Engineer: A glutamate near the end of the target chain meets an arginine, a tyrosine and a valine from our nanobody. The target is the Trp operon repressor from Gammaproteobacteria.

Target sequence: MKTESWFQVVKLLKEQQGVDALHEVMRVLLTQEEQDAIGSRLAIMRALLSGEESQREIARRIGVSITKVTRCSNYLKTLSDTEMAMIEQI

Starting nanobody: EVQLVESGGGLVQAGGSLRLSCAASGFTVSAVSMGWYRQAPGKQRVVVASIAPDGSTYYPDSVKGRFTISRDNAKNTVYLQMNSLKPEDTAVYYCAKRLTRDRIGLHWGQGTQVTVSS

Structure prediction before any mutation:
Amino acid sequence: MKTESWFQVVKLLKEQQGVDALHEVMRVLLTQEEQDAIGSRLAIMRALLSGEESQREIARRIGVSITKVTRCSNYLKTLSDTEMAMIEQI
Amino acid sequence: EVQLVESGGGLVQAGGSLRLSCAASGFTVSAVSMGWYRQAPGKQRVVVASIAPDGSTYYPDSVKGRFTISRDNAKNTVYLQMNSLKPEDTAVYYCAKRLTRDRIGLHWGQGTQVTVSS
């Protein structure tokens, strides 16, 4: 994996002004399947961080497999407290 | 048993200030991440401030510069200083404790109402 190519993506996103421009760039860079996956991952992570639902309740509500929810839970355990707070933003 | 008791909410005019308190028992507030969250009617709870064990803080842009989280370890209490309040800040405010590293989630207080009138 080339770290420089990834940082170029981050720089490109940073240069966009407003949600419409960001959406257009992301639509160019990502397939629909990739966009759906990222959106689902964020929703799962936020639900897990709140701690108000079981993993099965999250899977049912969002419409994803329990395996996907469990993988997100394990990933969250690797994050710092600051990184978790960033995900809970919005 | 872990308990979080919020206080300091109320009615305040726009531009005013409030200080919320979260008295904690059953754990040491400096040993875990603590946060303040808010929930407006019909919306999800969202973070407005957090403080990590090492003292680092986080604020979303909507409150940055207006809200300050702090803690008093001798009183085992966490505070939220809210300045330059806007009607959009009207919500129930909750104190929350991050669960252990092996268990993702939060332990929630019961909440305190903040109402900002124009």
């Amino acid at each position: 994996m080339k770290t420089e190519s990834w940082f170029q993506v981050v720089k490109l996103l940073k240069e966009q002004q407003g949600v419409d421009a960001l959406h257009e760039v992301m639509r160019v860079l990502l397939t629909q399947e990739e966009q759906d996956a990222i959106g689902s991952r964020l929703a799962i992570m936020r639900a897990l961080l709140s701690g108000e639902e079981s993993q099965r309740e999250i899977a049912r509500r969002i419409g994803v497999s329990i395996t996907k929810v469990t993988r997100c839970s394990n990933y969250l355990k690797t994050l710092s407290d600051t990184e978790m707070a960033m995900i809970e933003q919005i | 048993e872990v308990q979080l008791v919020e206080s300091g909410g109320g009615l305040v005019q726009a531009g005013g200030s409030l200080r919320l308190s979260c008295a904690a028992s059953g754990f040491t507030v400096s040993a875990v991440s603590m946060g303040w969250y808010r929930q407006a009617p019909g919306k999800q709870r969202v973070v407005v401030a957090s403080i990590a064990p090492d003292g680092s803080t986080y604020y979303p842009d909507s409150v940055k510069g207006r809200f300050t989280i702090s803690r008093d370890n001798a009183k085992n209490t966490v505070y939220l200083q809210m300045n330059s309040l806007k009607p959009e800040d009207t919500a129930v405010y909750y104190c929350a404790k991050r669960l252990t590293r092996d268990r993702i989630g939060l332990h929630w207080g019961q909440g305190t109402q903040v109402t900002v009138s124009s």

Numbering is sequential along each chain, with no antibody scheme. How do the two fit together?

Analyst: Every structure and every judgment about binding here comes from computation rather than experiment. That glutamate is target E88, which forms a salt bridge with binder R98, hydrogen-bonds to Y37 and touches V47. In CDR3, R98 also contacts target M84 and the L49 backbone, while I104 nestles among target L48, L49, L76 and K77. S33 in CDR1 hydrogen-bonds to target D81, and Y58 in CDR2 lies across target A85, M86 and Q89. Framework residues R45, V46 and W108 meet target E52, I90 and S50, respectively.

Engineer: That design is our parent sequence until a round improves on it. In which direction does G105L push binding?

Analyst: Downward, by prediction. G105 in CDR3 grazes target L48, L49 and G51, and with leucine there the nanobody cannot be placed reliably. The loop may need glycine's small size or backbone freedom.

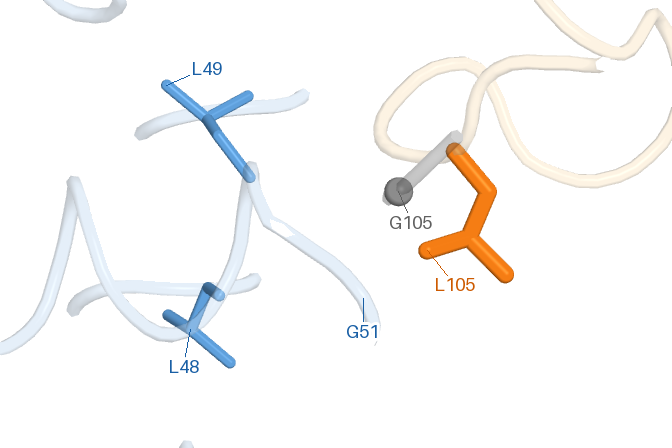
G105L beside target L48, L49 and G51, with the old residue gray, the new one orange and target residues blue. Only one of the repeated predictions is pictured each time, with dashes for its possible hydrogen bonds; the discussion ignores those that don't recur across predictions.

Engineer: Verdict on R98Y?

Analyst: Detrimental, as modelled. Arginine links target E88, M84 and the L49 backbone, whereas the tyrosine variant finds no dependable fit. Tyrosine can donate a hydrogen bond, but it lacks the charge for a salt bridge, which probably matters.

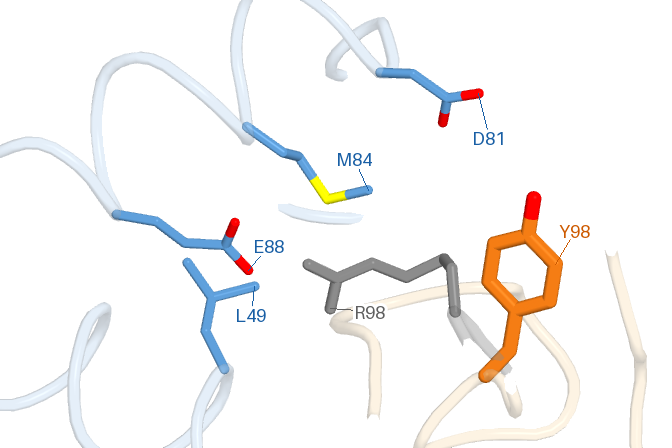
R98Y with target L49, D81, M84 and E88.

Engineer: Does the L106V variant hold on to the target more tightly?

Analyst: Seemingly not; its predicted grip loosens. L106 in CDR3 only brushes target L49, S50, G51 and E88, yet valine leaves the complex uncertain. Such light contacts do not explain the loss.

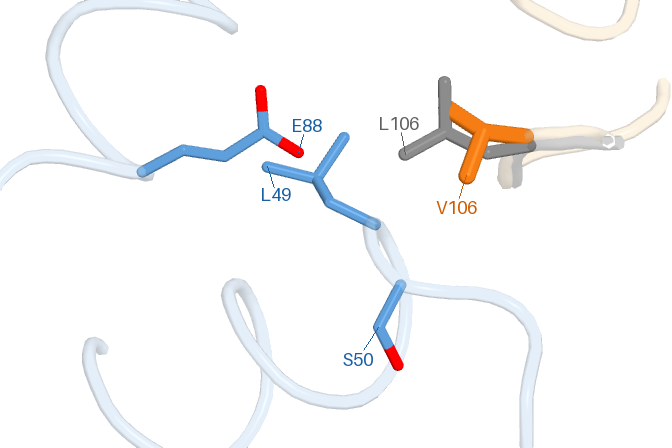
L106V near target L49, S50 and E88.

Engineer: Would S56R be considered an affinity-maturing change?

Analyst: No, it erodes computed affinity. S56 in CDR2 sits at the rim, just reaching target T82, and the variant has no convincing placement. A long, charged side chain may be hard to accommodate there.

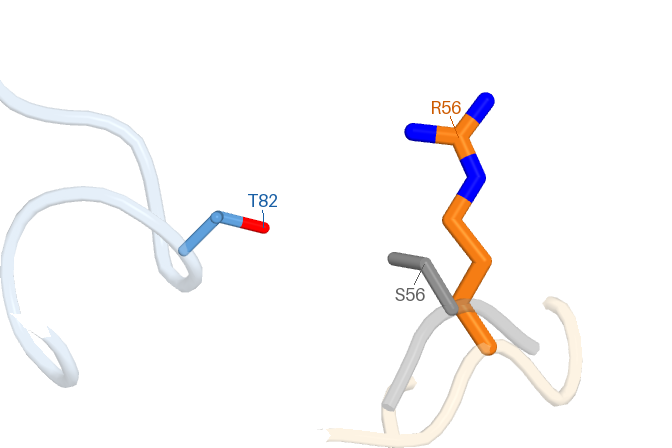
S56R next to target T82.

Engineer: Imagine a binder differing from the parent sequence only by S33H/R98D/R101E. How would its affinity compare?

Analyst: It is expected to be lower. In the parent, S33 bonds to target D81, R98 pairs with target E88, and R101 in CDR3 skims target K77 and L79. No clear arrangement replaces these contacts. Aspartate could repel E88, but the three changes cannot be separated.

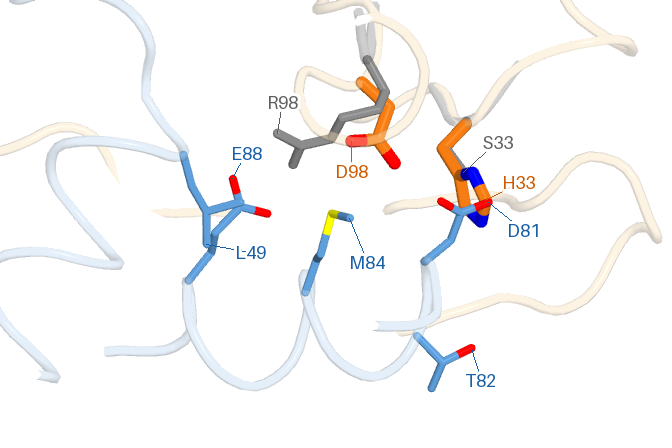
R98D and S33H overlaid on the parent's pose, with target L49, D81, M84 and E88.

Engineer: Which way does I104T move binding?

Analyst: Downward, the predictions say. Isoleucine fills a patch made of three target leucines and K77, and with threonine the binding mode becomes doubtful. A smaller side chain bearing a hydroxyl probably suits that greasy surface poorly.

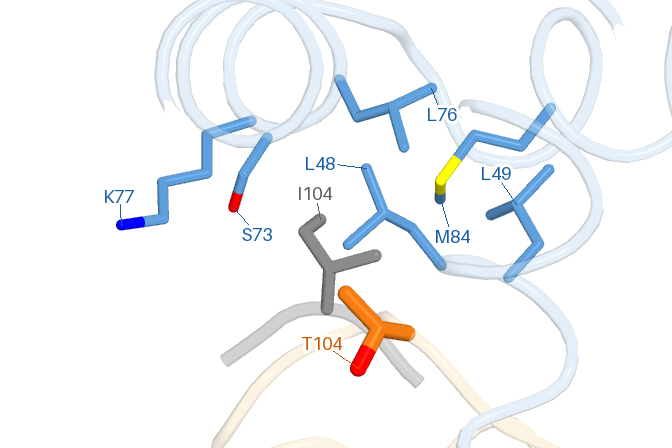
I104T among target L48, L49, L76 and K77.

Engineer: What is the verdict on R98L?

Analyst: Predicted to be detrimental. No trustworthy complex emerges. Leucine could in principle rest against target M84, but it cannot reproduce arginine's bonds to target E88 and L49, so hydrophobic contact alone seems insufficient.

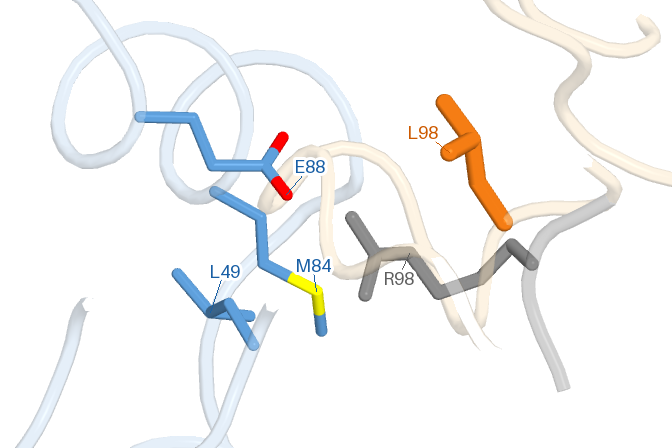
R98L overlaid on the parent's pose, with target L49, M84 and E88.

Engineer: Does S33R/S50D/G105A grip the target more tightly?

Analyst: Apparently not; its modelled hold weakens, and its position is unresolved. The changes replace the serine bonded to target D81, put an acid at binder position 50 in CDR2 beside target A85, and enlarge the CDR3 glycine. Any of them could be responsible.

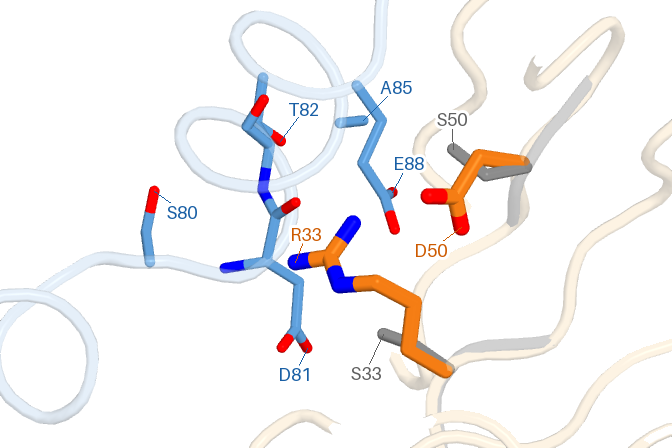
Binder S33R and S50D overlaid on the parent's pose, with target D81, T82, A85 and E88.

Engineer: Would I104V count as affinity maturation?

Analyst: No, predicted affinity stays about flat. Valine touches the same target residues, L48, L49, L76 and K77. It is close to threonine in shape, which suggests that polarity rather than size is the trouble with I104T. The parent sequence keeps isoleucine.

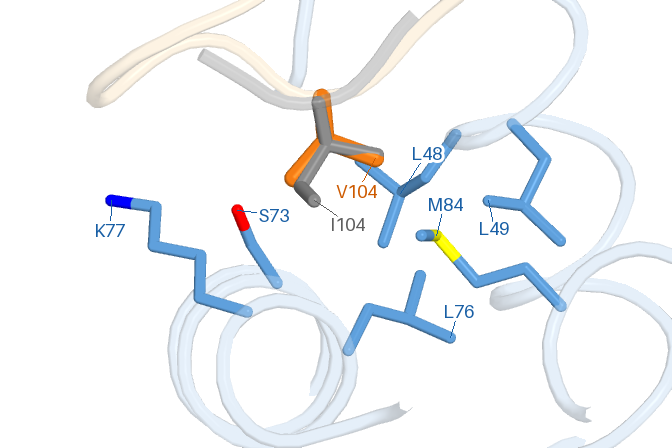
I104V among target L48, L49, L76 and K77.

Engineer: Suppose the only difference is R98I. How does affinity compare?

Analyst: It is computed to be lower than the parent's. Like leucine and tyrosine, isoleucine leaves the docking uncertain. The common thread is plausibly the loss of arginine's reach and positive charge at target E88.

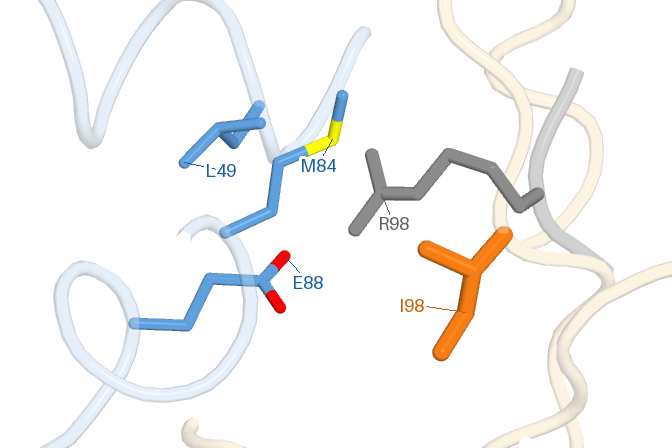
R98I overlaid on the parent's pose, with target L49, M84 and E88.

Engineer: In which direction does Y58L/R101F/L106N push binding?

Analyst: Downward in the model. This round removes the ring lying on target A85 and M86, along with its hydrogen bond to Q89, and alters two lightly engaged CDR3 residues. The variant has no reliable fit, and blame cannot be assigned to one change.

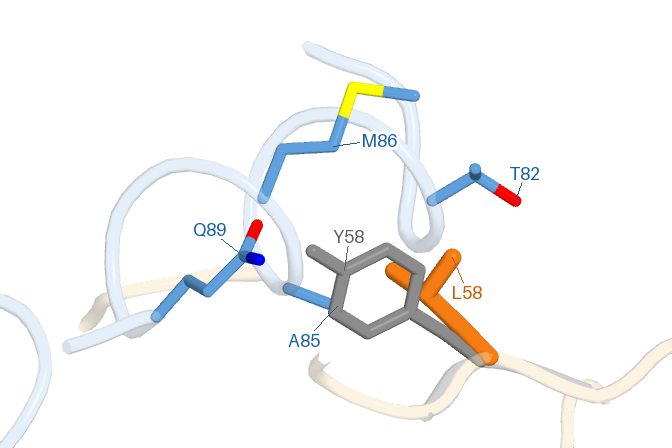
Y58L overlaid on the parent's pose, with target T82, A85, M86 and Q89.

Engineer: Verdict on R98V/D102K/I104M?

Analyst: Detrimental, by prediction, with no settled placement. Valine cannot form the salt bridge to target E88, lysine brings a like charge near target K77, and methionine offers the leucine patch a more flexible chain. Losing R98 fits earlier rounds, though all three may contribute.

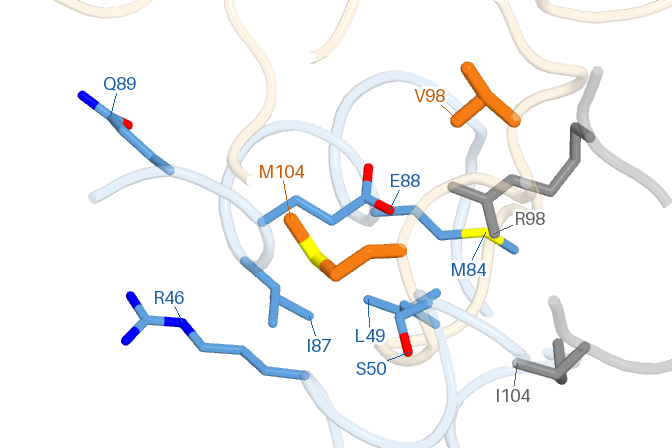
I104M and R98V overlaid on the parent's pose, with target L49, S50, M84 and E88.

Engineer: Does the S50D/G105D/L106M variant hold on more firmly?

Analyst: Seemingly not; its computed grip slackens. All three original residues make only glancing contact, and the new complex is poorly defined. Acids beside target A85 and L48 or L49 may be costly to bury, but nothing isolates that effect.

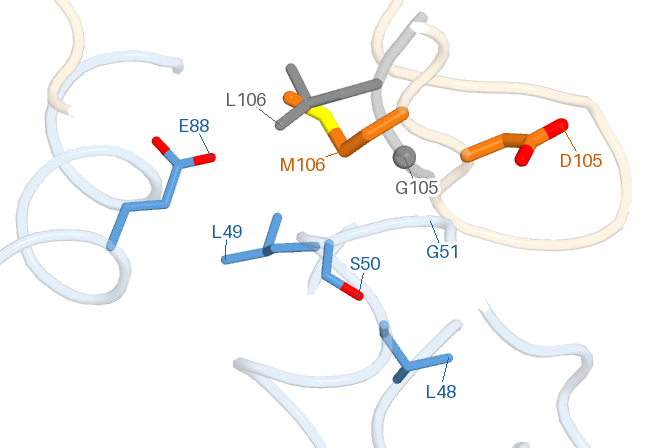
L106M and G105D near target L48, L49, S50, G51 and E88.

Engineer: Is L106I an affinity-maturing change?

Analyst: No, expected affinity falls. Leucine's faint contacts around target L49 give way to an uncertain fit. Isoleucine and valine both branch next to the backbone, which might disturb the loop's shape.

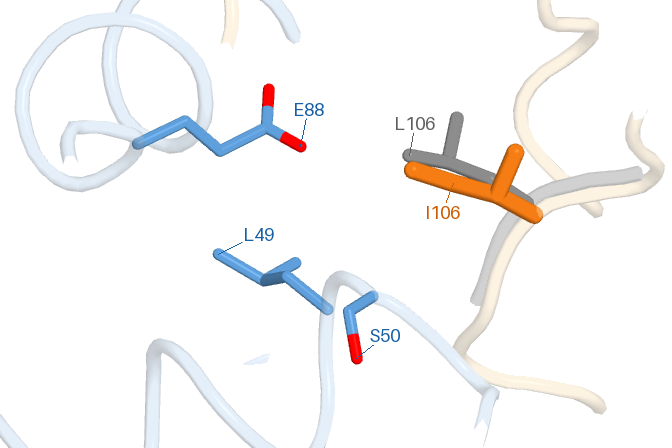
L106I near target L49, S50 and E88.

Engineer: Picture the parent sequence with only D102N. How would its affinity compare?

Analyst: Predicted affinity is higher, so D102N joins the parent sequence. This CDR3 position loses its negative charge but only skims target K77 either way, so local contacts do not explain the gain. Elsewhere, target I90 leaves binder V46 to touch Y37 and Q44 and form a backbone hydrogen bond with R45. Binder Y58 lets go of target Q89.

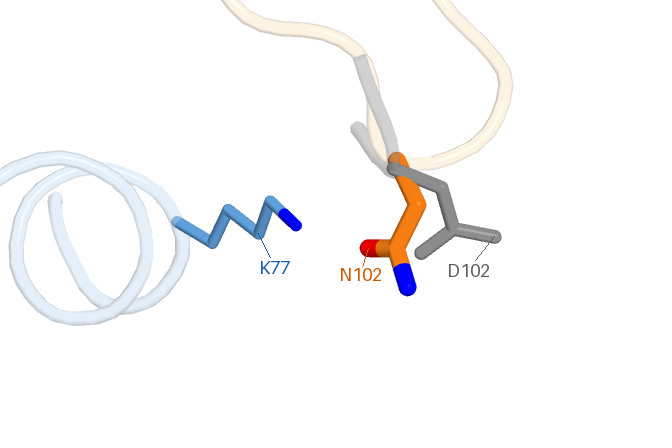
D102N beside target K77.

Engineer: Where does L106Q take binding from there?

Analyst: Downward, as computed. In this parent, L106 rests against target L49, and their backbones share a hydrogen bond. Glutamine bonds to target E88 instead, while the contacts at target I90 and Q89 revert to their earlier pattern. The new bond apparently does not repay what is lost.

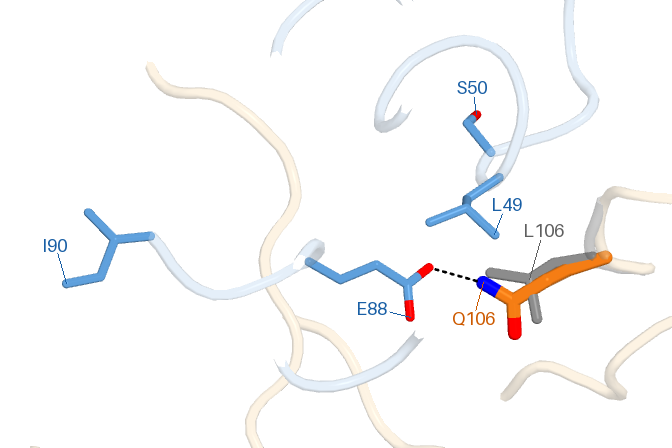
L106Q with target L49, S50, E88 and I90.

Engineer: Your verdict on T57I/Y58F/L99N?

Analyst: Beneficial, by a large predicted margin, and all three enter the parent sequence. Phenylalanine keeps the ring on target A85 and M86, shedding the hydroxyl and a contact with target T82. Position 57 in CDR2 and position 99 in CDR3 make no lasting contact before or after. Binder Q44 and the R45 backbone gain hydrogen bonds to target R46, and target I90 returns to binder V46. A less polar ring or reshaped loops could be helping, but no single change can take the credit.

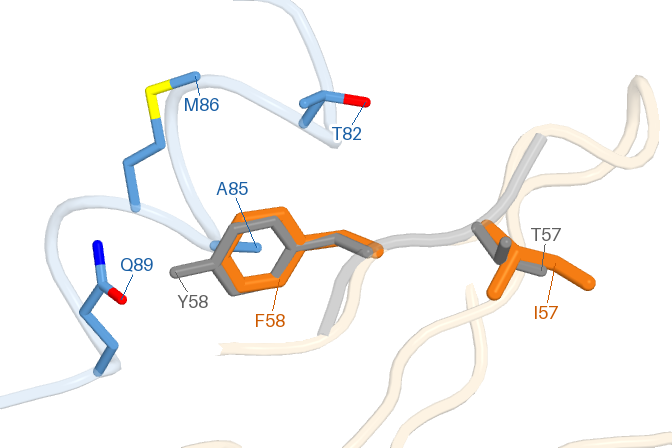
Y58F and T57I with target T82, A85, M86 and Q89.

Engineer: Does F58R/T100I/L106M hold the target more tightly?

Analyst: Seemingly not; its predicted grip loosens sharply. Arginine keeps target M86 but loses A85, and position 100 in CDR3 gives up its slight touch on target D81 and M84. Methionine retains the backbone bond to target L49 and adds contact with target S50. Both bonds to target R46 vanish, and binder V47 shifts its backbone bond from target E88 to Q89. The interface seems to slip, through changes that cannot be disentangled.

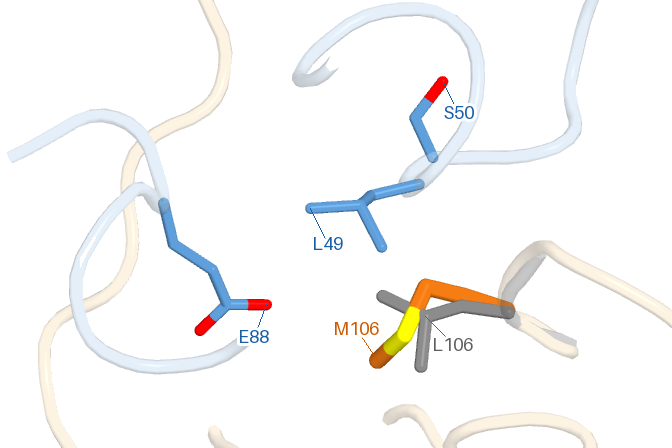
L106M near target L49, S50 and E88.

Engineer: Would S50G/F58Y/L106V mature affinity?

Analyst: No, modelled affinity drops steeply, and no credible complex remains. Binder S50 and F58 both adjoin target A85, and L106 bonds to the target L49 backbone. L106V is a suspect, being unfavorable alone in the starting design, but the other two may share the blame.

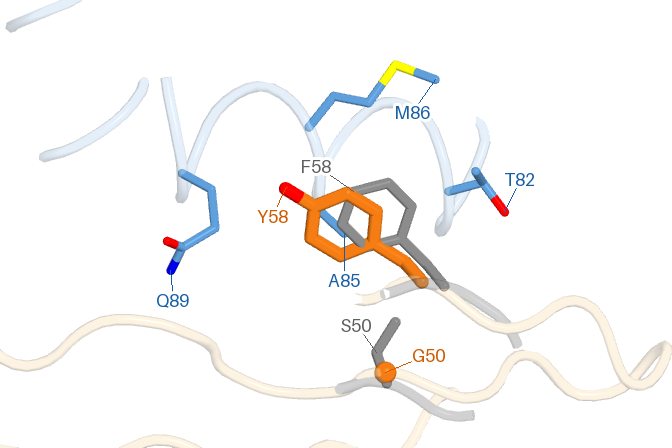
Binder F58Y and S50G with target T82, A85, M86 and Q89.

Engineer: Which design comes out best overall?

Analyst: The one carrying T57I/Y58F/L99N/D102N. It is predicted to bind far better than the start, with moderate confidence in its interface.

Final sequence: EVQLVESGGGLVQAGGSLRLSCAASGFTVSAVSMGWYRQAPGKQRVVVASIAPDGSIFYPDSVKGRFTISRDNAKNTVYLQMNSLKPEDTAVYYCAKRNTRNRIGLHWGQGTQVTVSS

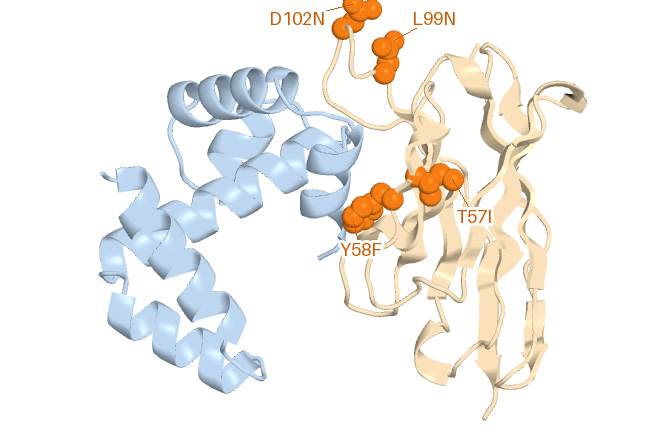
The final complex, with the target pale blue, the binder pale orange and side chains that differ from the start as orange spheres.

Engineer: So what does this target want from a binder?

Analyst: The predictions favor arginine at binder position 98, paired with target E88, and a branched hydrophobic residue, isoleucine or valine, at 104 against target L48, L49, L76 and K77. They favor keeping G105 and L106 beside target L49, and the best design lays F58 across target A85 and M86. Its I57, N99 and N102 make little or no contact, so any help from them is probably indirect.

Polar contacts surround that core: binder S33 with target D81, Y37 with target E88, Q44 with target R46, R45 with target R46 and E52, and W108 with the target S50 backbone. None of these binder residues is varied alone, so their individual worth is unknown.

The predictions argue against uncharged replacements at 98, a polar residue at 104, bulk at 105, arginine at 56, and even conservative substitutes for leucine at 106.